Q: The target is an anti-sigma factor antagonist, with this sequence: MLLPQLTVYRHDRRNRALITLSGEIDLDSAPLLCASLERCLRDGIHTIDVDLTSVRFCDCSGLNVFLRAAQQTTVAGGAVRLHHPPPVLARLLDLTGCGFLLLGPPSGPLPSPPGDAPAAPAPAAPHGSVPSASVLSGDVR

The starting minibinder is: SSEEEEKEEENDVEFLEFLKKGPGGGYHSERGREAARLMLEAMIKKRPDKREFYEKIFDRVMSEQ

A model of the two together, with the target as the first chain:
Amino acid sequence: MLLPQLTVYRHDRRNRALITLSGEIDLDSAPLLCASLERCLRDGIHTIDVDLTSVRFCDCSGLNVFLRAAQQTTVAGGAVRLHHPPPVLARLLDLTGCGFLLLGPPSGPLPSPPGDAPAAPAPAAPHGSVPSASVLSGDVR
Amino acid sequence: SSEEEEKEEENDVEFLEFLKKGPGGGYHSERGREAARLMLEAMIKKRPDKREFYEKIFDRVMSEQ
């Protein structure tokens, strides 16, 4: 195979990490995923968002990694949240009752990497559908 | 290889045992069996050449307590 089975990109923001995955999560690639999530925990990051948009397959090995990470982060007072899981994984989470523990919001954008965030915190927007580039404007309804 | 198959079996068994107990340690036989069947079908679809390997493991673990 000309490309690795799984690529992992990590981008930290304050006390959170965004882990973007691409490819397949199986017996051969699960150790890479496991090491990446464990490194987040060793770095003191206990709230982890995992973007699965580009993941084509996840089997028992992959699920074991996510379940272990969820347990570890929960003990530390955080969470692991999976975004855009492939259909089989989403259905498994629904059947087992793990969905509310592992799934991120069903809609809306993933957390932005720090490089994309405004320099100042945006105020809470009533609908958030427009860019919140100016705090002085005070996007209120 | 035999080592590769043993490692794969160990991972499959770990997941299936989780399904039998459910999240939080509770037993959930019917939903867990459906989830196991769904995973088995997906794994066989990806690797049809390993159907018997997967079926043997899944049948054994899901028939045990």
């Amino acid at each position: 195979m000309l490309l690795p089975q799984l690529t992992v990109y990590r981008h930290d923001r304050r006390n959170r990490a965004l882990i973007t995955l691409s490819g397949e999560i199986d017996l051969d690639s699960a150790p890479l995923l496991c090491a990446s999530l464990e490194r987040c925990l060793r770095d003191g990051i206990h709230t982890i968002d995992v973007d699965l948009t580009s993941v084509r397959f996840c089997d028992c090995s992959g699920l074991n990694v996510f379940l272990r990470a969820a347990q570890q982060t929960t003990v530390a007072g955080g969470a692991v949240r999976l975004h855009h899981p492939p259909p089989v994984l989403a259905r498994l989470l629904d059947l087992t009752g793990c969905g509310f523990l592992l799934l991120g919001p069903p809609s809306g954008p993933l957390p932005s990497p720090p490089g994309d965030a405004p320099a100042a915190p945006a105020p809470a927007a009533p609908h958030g559908s427009v860019p919140s580039a100016s705090v002085l404007s005070g996007d209120v309804r | 290889s035999s080592e590769e198959e043993e490692k794969e079996e160990e991972n499959d068994v770990e997941f299936l045992e989780f399904l039998k107990k459910g999240p939080g340690g509770g037993y959930h036989s019917e939903r867990g069996r459906e989830a196991a069947r769904l995973m088995l079908e997906a794994m066989i679809k990806k690797r049809p050449d390993k159907r018997e390997f997967y079926e043997k493991i899944f049948d054994r673990v899901m028939s045990e307590q």

A: None of these binders has been made or assayed, so every structure and binding outcome here is a prediction.

Q: Might a binder carrying K7Q and P23E be expected to bind more poorly than the starting design?

A: Yes, far poorer binding is expected. In the starting binder, Lys7 in helix 1 only grazes target Leu27, while loop residue Pro23 rests on target Thr96, Gly97 and Cys98. A charge may suit that uncharged patch badly, but the mutant has no reliable pose to confirm it.

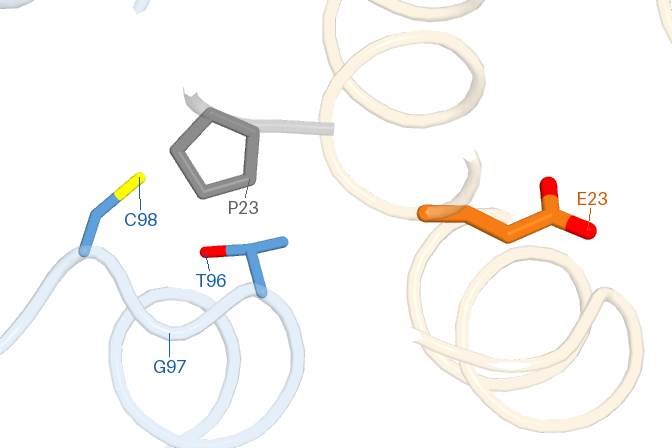
P23E overlaid on the earlier pose, with the old side chain gray, the new one orange, and target Thr96, Gly97 and Cys98 blue. In every panel, a dashed line is a polar contact in that particular model; the text goes by what most predictions agree on, which may be fewer bonds.

Q: Is complex formation favoured or disfavoured by E8K with E14M?

A: Strongly disfavoured, by prediction. In helix 1, binder Glu8 touches target Leu27, and binder Glu14 lies against target Asn64 and forms a salt bridge with Arg68. Methionine cannot keep that charge pair, a plausible cost, though the mutant's placement is uncertain.

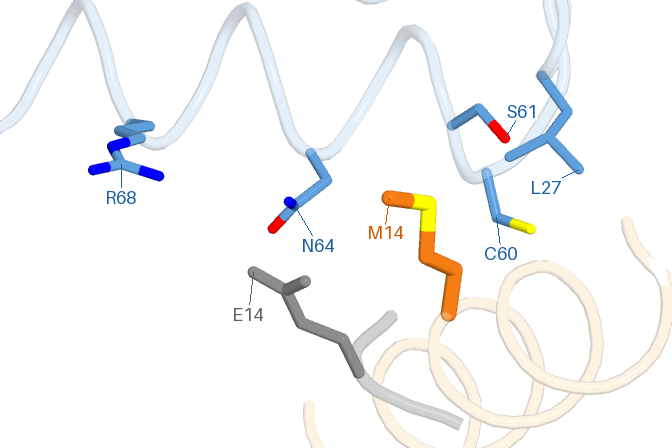
E14M beside target Asn64 and Arg68.

Q: Do E14Y and L38I give the target a stronger partner?

A: No, a much weaker one is predicted, with no dependable pose. The binder again gives up the acid facing target Arg68. In helix 2, its Leu38 sits against target Val88, Arg91 and Leu92, where isoleucine, branching nearer the backbone, may fit less well.

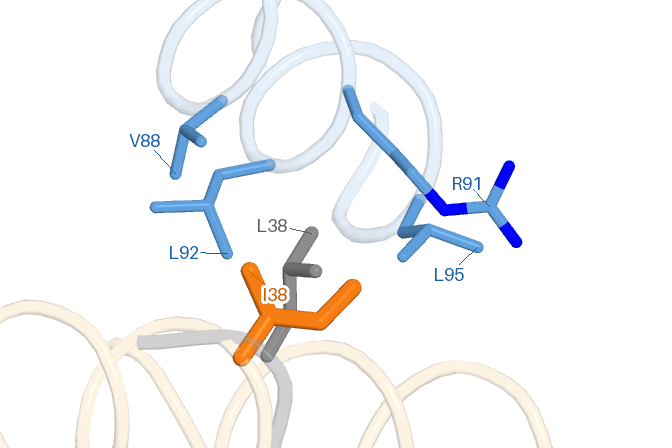
L38I among target Val88, Arg91, Leu92 and Leu95.

Q: In terms of binding, is N11H with P23F an improvement or a regression?

A: A predicted regression. Binder Asn11 has a backbone hydrogen bond with target Asn64; His11 instead bonds to target Asp59 and touches Leu27. Binder Phe23 loses proline's contacts, the pose shifts, and binder Glu14 parts from target Arg68. Those losses may outweigh the new contacts.

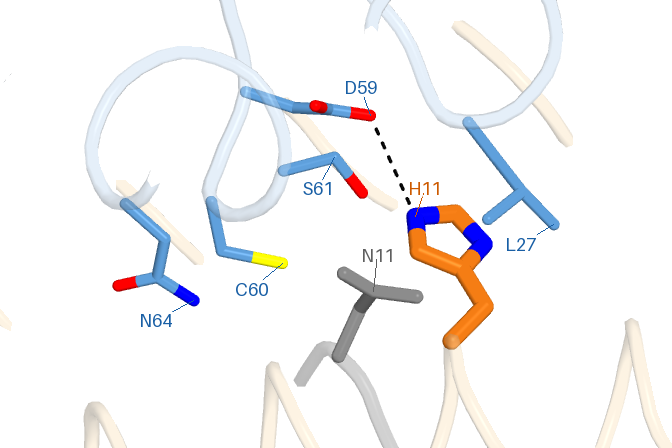
N11H near target Leu27, Asp59 and Asn64.

Q: Might the N11Y and K46Y mutant bind more poorly?

A: Yes, poorer binding is expected. Binder Tyr11 hydrogen-bonds to target Asn64 and lies across Leu27, Cys60 and Ser61. In helix 2, binder Tyr46 stays against target Phe57 and bonds to Gln5, but lacks lysine's salt bridge to target Glu24. The bridge to target Arg68 also goes, so extra packing seems a poor exchange for charge pairs.

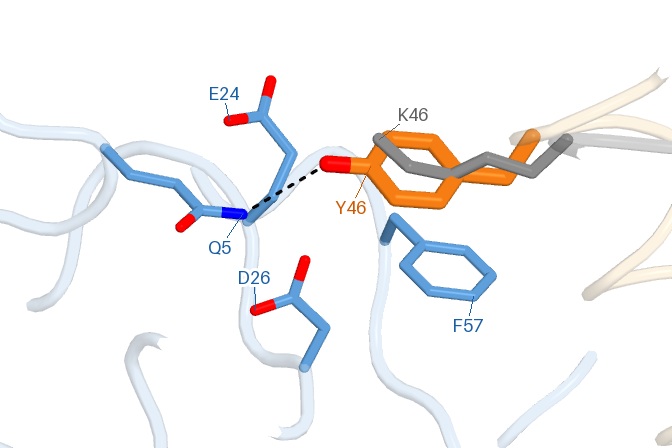
K46Y with target Gln5, Glu24 and Phe57.

Q: Do E14D and F18N favour or disfavour the complex?

A: They are computed to disfavour it heavily. Binder Phe18 in helix 1 covers target Leu67 and Cys98, a nonpolar surface ill matched to a small amide. Aspartate keeps the charge facing target Arg68 but has less reach. Either could matter, and the new contacts cannot be assigned with confidence.

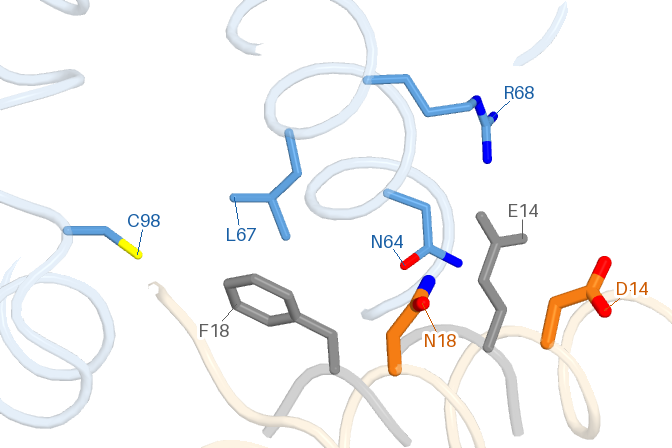
F18N and E14D overlaid on the earlier pose, by target Asn64, Leu67, Arg68 and Cys98.

Q: Does the target get a stronger partner from E5D with G22L?

A: Yes, a stronger one is predicted, and this mutant becomes the incumbent. Binder position 5 has no lasting target contact either way. In the loop, neither does Gly22, but Leu22 reaches target Thr96, which binder Pro23 releases. Leucine's added nonpolar surface is the likelier cause, though the pair does not isolate it.

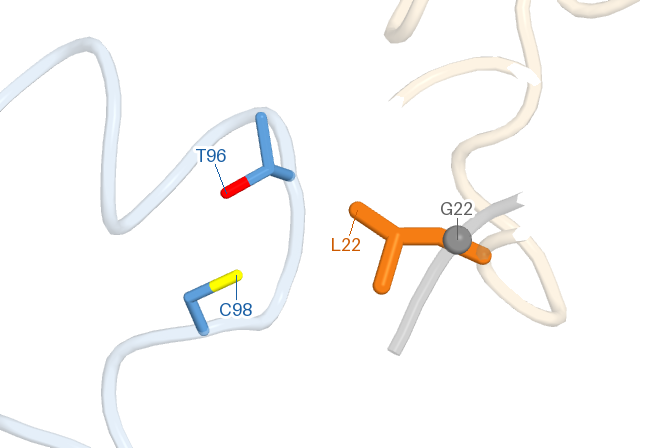
G22L next to target Thr96 and Cys98.

Q: Is R31M with M43L an improvement or a regression over that incumbent?

A: A large regression in predicted binding, without a trustworthy pose. In helix 2, binder Arg31 hydrogen-bonds to the backbone of target Asp94 and Leu95, and binder Met43 touches target Asp59. Methionine's side chain cannot donate those bonds, and leucine has less reach than the methionine it replaces, so both may contribute.

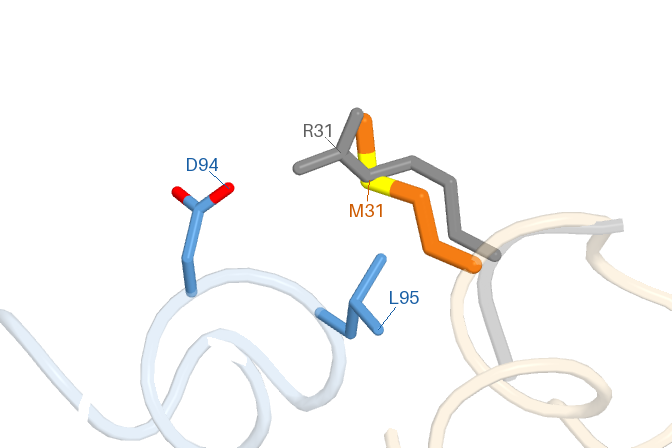
R31M beside target Asp94 and Leu95.

Q: Should E4V with F15M be expected to weaken binding?

A: Yes, it should weaken greatly. Binder Glu4 in helix 1 merely brushes target Leu27, whereas binder Phe15 nestles among target Cys60, Leu63, Leu67 and Leu92. Removing the ring from that hydrophobic patch is the natural suspect, but the mutant cannot be placed reliably.

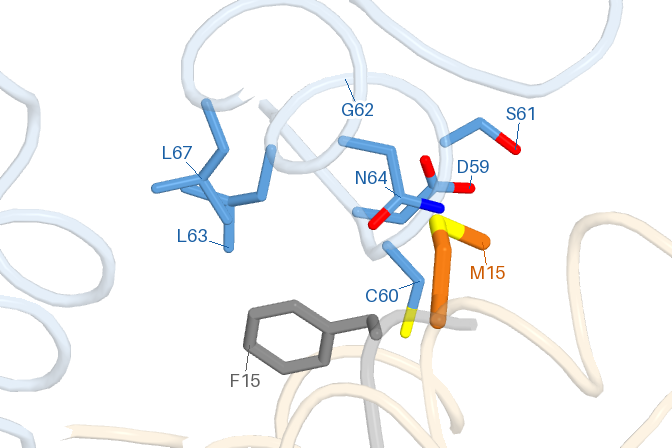
F15M overlaid on the earlier pose, near target Cys60, Leu63 and Leu67.

Q: Is complex formation favoured or disfavoured by M39I with M43Y?

A: Sharply disfavoured in the prediction. Binder Met39 in helix 2 contacts target Asp59, Cys60, Leu63 and Leu92, with binder Met43 alongside on Asp59. Flexible methionines may follow this surface better than branched or aromatic replacements, although no convincing pose emerges to show it.

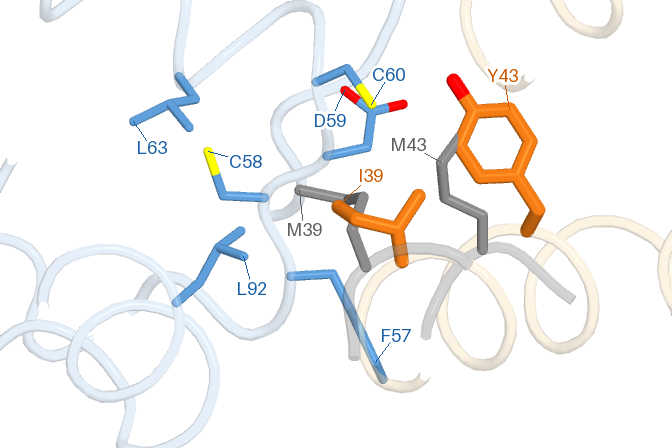
M39I and M43Y with target Asp59, Cys60, Leu63 and Leu92.

Q: Does D12W alone give the target a stronger partner than the incumbent?

A: Yes, the modelled partner is stronger, so Trp12 is carried forward. This helix 1 position touches target Cys60 before and after. The pose shifts, and binder Glu8 moves away from the like charge of target Asp59, while some packing on target Leu63 and Leu67 is lost. A hydrophobic side chain probably suits Cys60 better than an acid does.

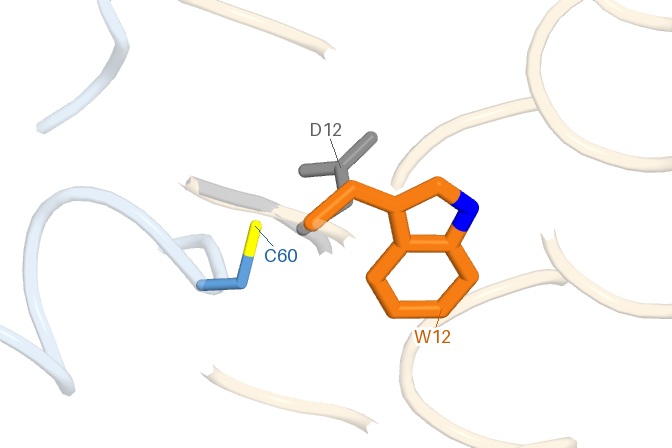
D12W against target Cys60.

Q: For binding, is W12F with M39H an improvement or a regression?

A: A steep predicted regression. Binder Phe12 still touches target Cys60. Binder His39 stays on target Asp59 and Cys60 and bonds to the latter's backbone, but loses methionine's contact with Leu92. A polar ring may be unwelcome there, though the two mutations are not separated.

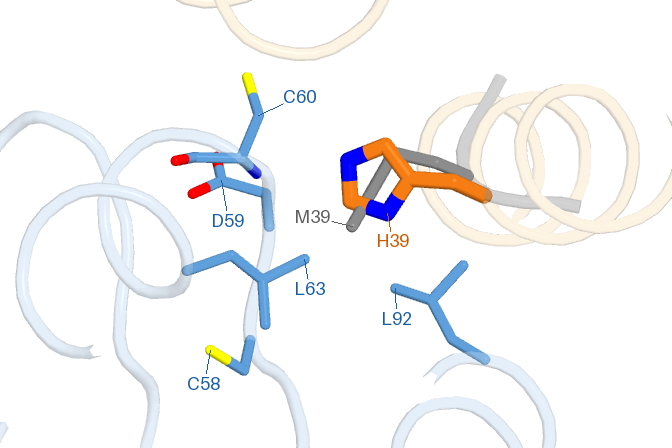
M39H among target Asp59, Cys60, Leu63 and Leu92.

Q: Might the W12I and Y27L mutant bind more poorly?

A: No, it is expected to bind better, and it takes over as incumbent. Binder Ile12 keeps the contact with target Cys60, and binder loop position 27 makes no consistent contact before or after. Elsewhere, binder Arg31 regains its bonds to the backbone of target Asp94 and Leu95, while binder Met39 leaves target Leu92. The contacts do not reveal which mutation helps.

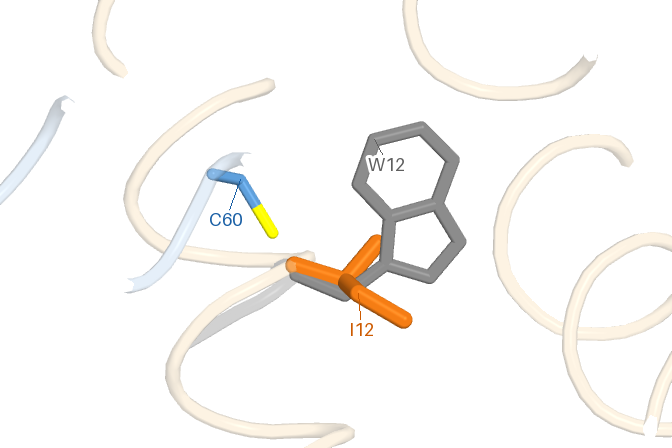
W12I against target Cys60.

Q: Does N11L by itself favour or disfavour the complex?

A: It is predicted to disfavour it strongly. In the incumbent, Asn11 hydrogen-bonds to target Ser61 and has a backbone bond with target Asn64. Leucine still touches Ser61 but makes neither bond. Since the two side chains are similar in shape, the site appears to need polarity.

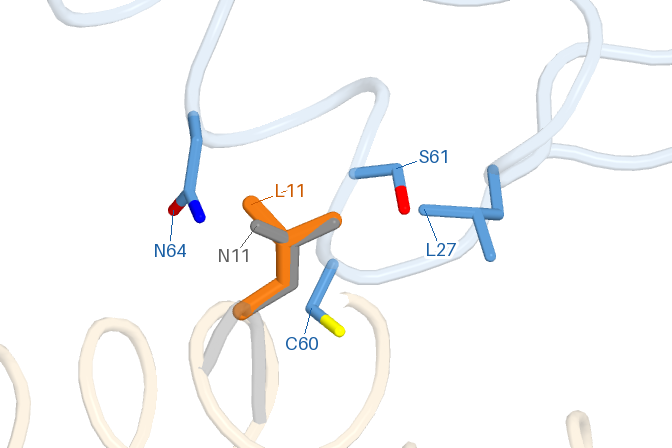
N11L near target Ser61 and Asn64, with the earlier binder overlaid on the new pose.

Q: Would M43W with K46V make a stronger partner?

A: No, a far weaker one is expected. Binder Trp43 keeps methionine's contacts with target Asp59 and Cys60 and adds a hydrogen bond to Asp59. Binder Val46 still meets target Phe57 but cannot pair with Glu24. That missing salt bridge may be costly, as may binder Asn11's lost bond with target Asn64.

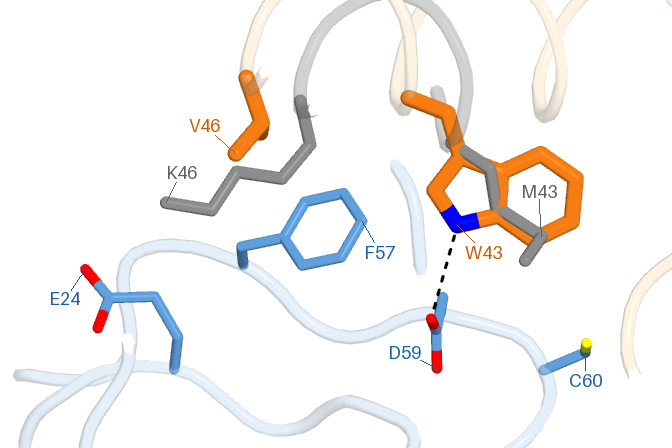
M43W and K46V with target Glu24, Phe57, Asp59 and Cys60.

Q: Is E14D with F15I a step forward or back from the incumbent?

A: A long step back in computed binding. Binder Asp14 preserves the salt bridge to target Arg68 but no longer leans on Asn64. Binder Ile15 retains target Cys60 and Leu63 and adds Asn64. The contacts hardly explain such a drop; isoleucine may fill the ring's space poorly.

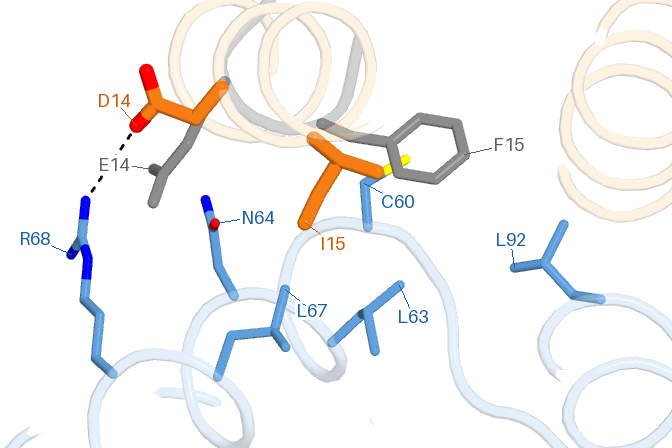
F15I and E14D by target Cys60, Leu63, Asn64 and Arg68.

Q: Might F15Y with K46I be expected to bind more poorly?

A: Yes, much poorer binding is expected. Binder Tyr15 touches target Cys60 and Leu63 just as phenylalanine does, while binder Ile46 keeps target Phe57 and forfeits the bridge to Glu24. The penalty could come from the missing charge, a hydroxyl in nonpolar surroundings, or both.

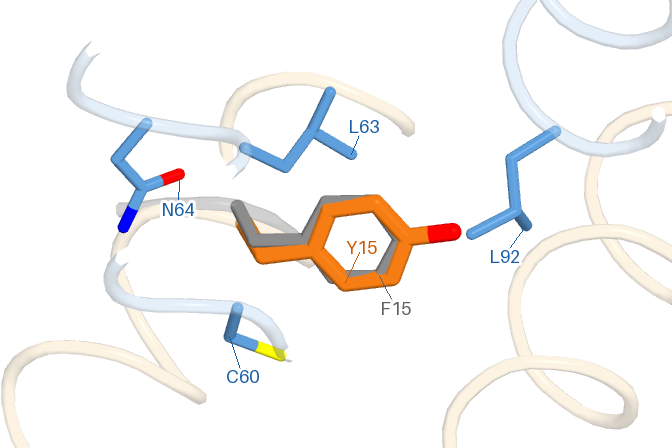
F15Y among target Cys60, Leu63, Asn64 and Leu92.

Q: Is complex formation favoured or disfavoured by N11H with R31K?

A: Neither; it is predicted to be about the same, and the incumbent stays. Binder His11 reproduces asparagine's bonds with target Ser61 and Asn64, consistent with a polar preference. Binder Lys31 remains on target Leu95 but lacks arginine's backbone bonds and salt bridge to target Asp94, so those seem dispensable in this pairing.

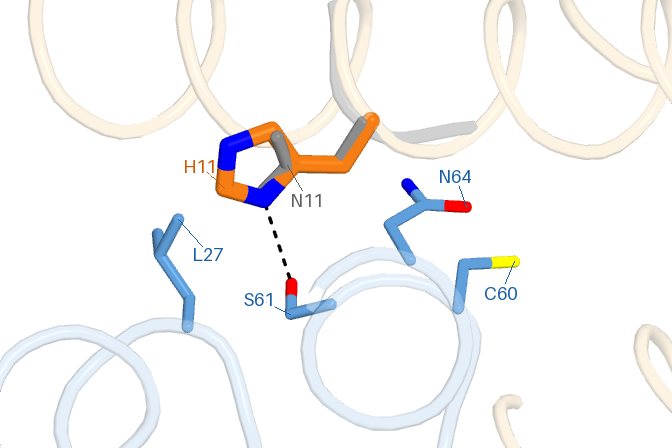
N11H beside target Ser61 and Asn64.

Q: Do E8A and D49E give the target a stronger partner?

A: No, an equivalent one is predicted, and neither mutation is kept. Binder Ala8 removes an acid near target Asp59 but also gives up most of the contact with target Leu27, effects that may cancel. Binder loop position 49 has no stable target contact with either acid.

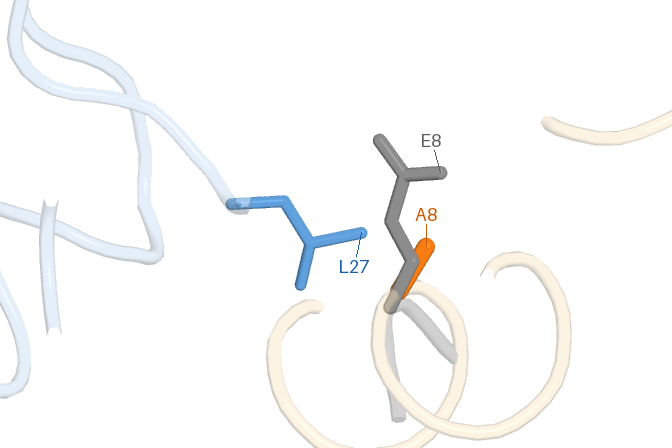
E8A next to target Leu27.

Q: Which design comes out best overall?

A: The one carrying E5D, D12I, G22L and Y27L relative to the start. It is predicted to bind far better than the starting design, with a confidently modelled interface. Its sequence is: SSEEDEKEEENIVEFLEFLKKLPGGGLHSERGREAARLMLEAMIKKRPDKREFYEKIFDRVMSEQ

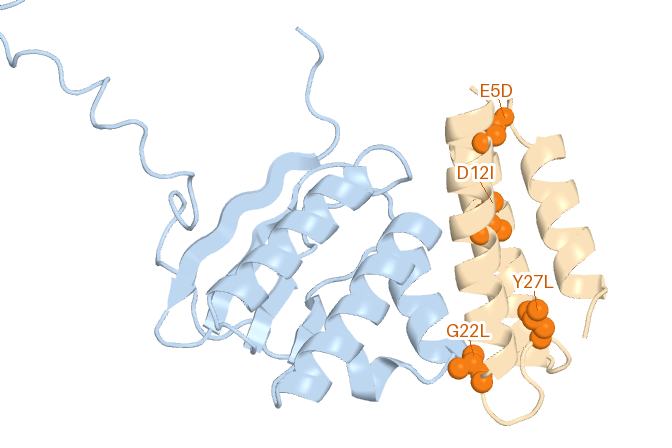
The whole final complex, with the target pale blue, the binder pale orange and side chains that differ from the start as orange spheres.

Q: What does this target want from a binder?

A: The predictions favour a hydrophobic centre, with binder Phe15, Phe18, Leu38, Met39 and Met43 covering the surface around target Cys60, Leu63, Leu67, Val88 and Leu92. They also favour a hydrophobic residue over aspartate at binder position 12, against target Cys60, and probably leucine at 22, against target Thr96.

Around that centre, they prefer a hydrogen-bonding side chain at binder position 11, asparagine or possibly histidine, facing target Ser61. They also support keeping two salt bridges, binder Glu14 to target Arg68 and binder Lys46 to target Glu24. Binder positions 8 and 31 look more forgiving.

The clearest thing to avoid is leucine at position 11. Every mutant that alters those central residues, Glu14 or Lys46 is also predicted to bind worse, even with conservative replacements, although those mutations all come in pairs and their individual costs remain inferred.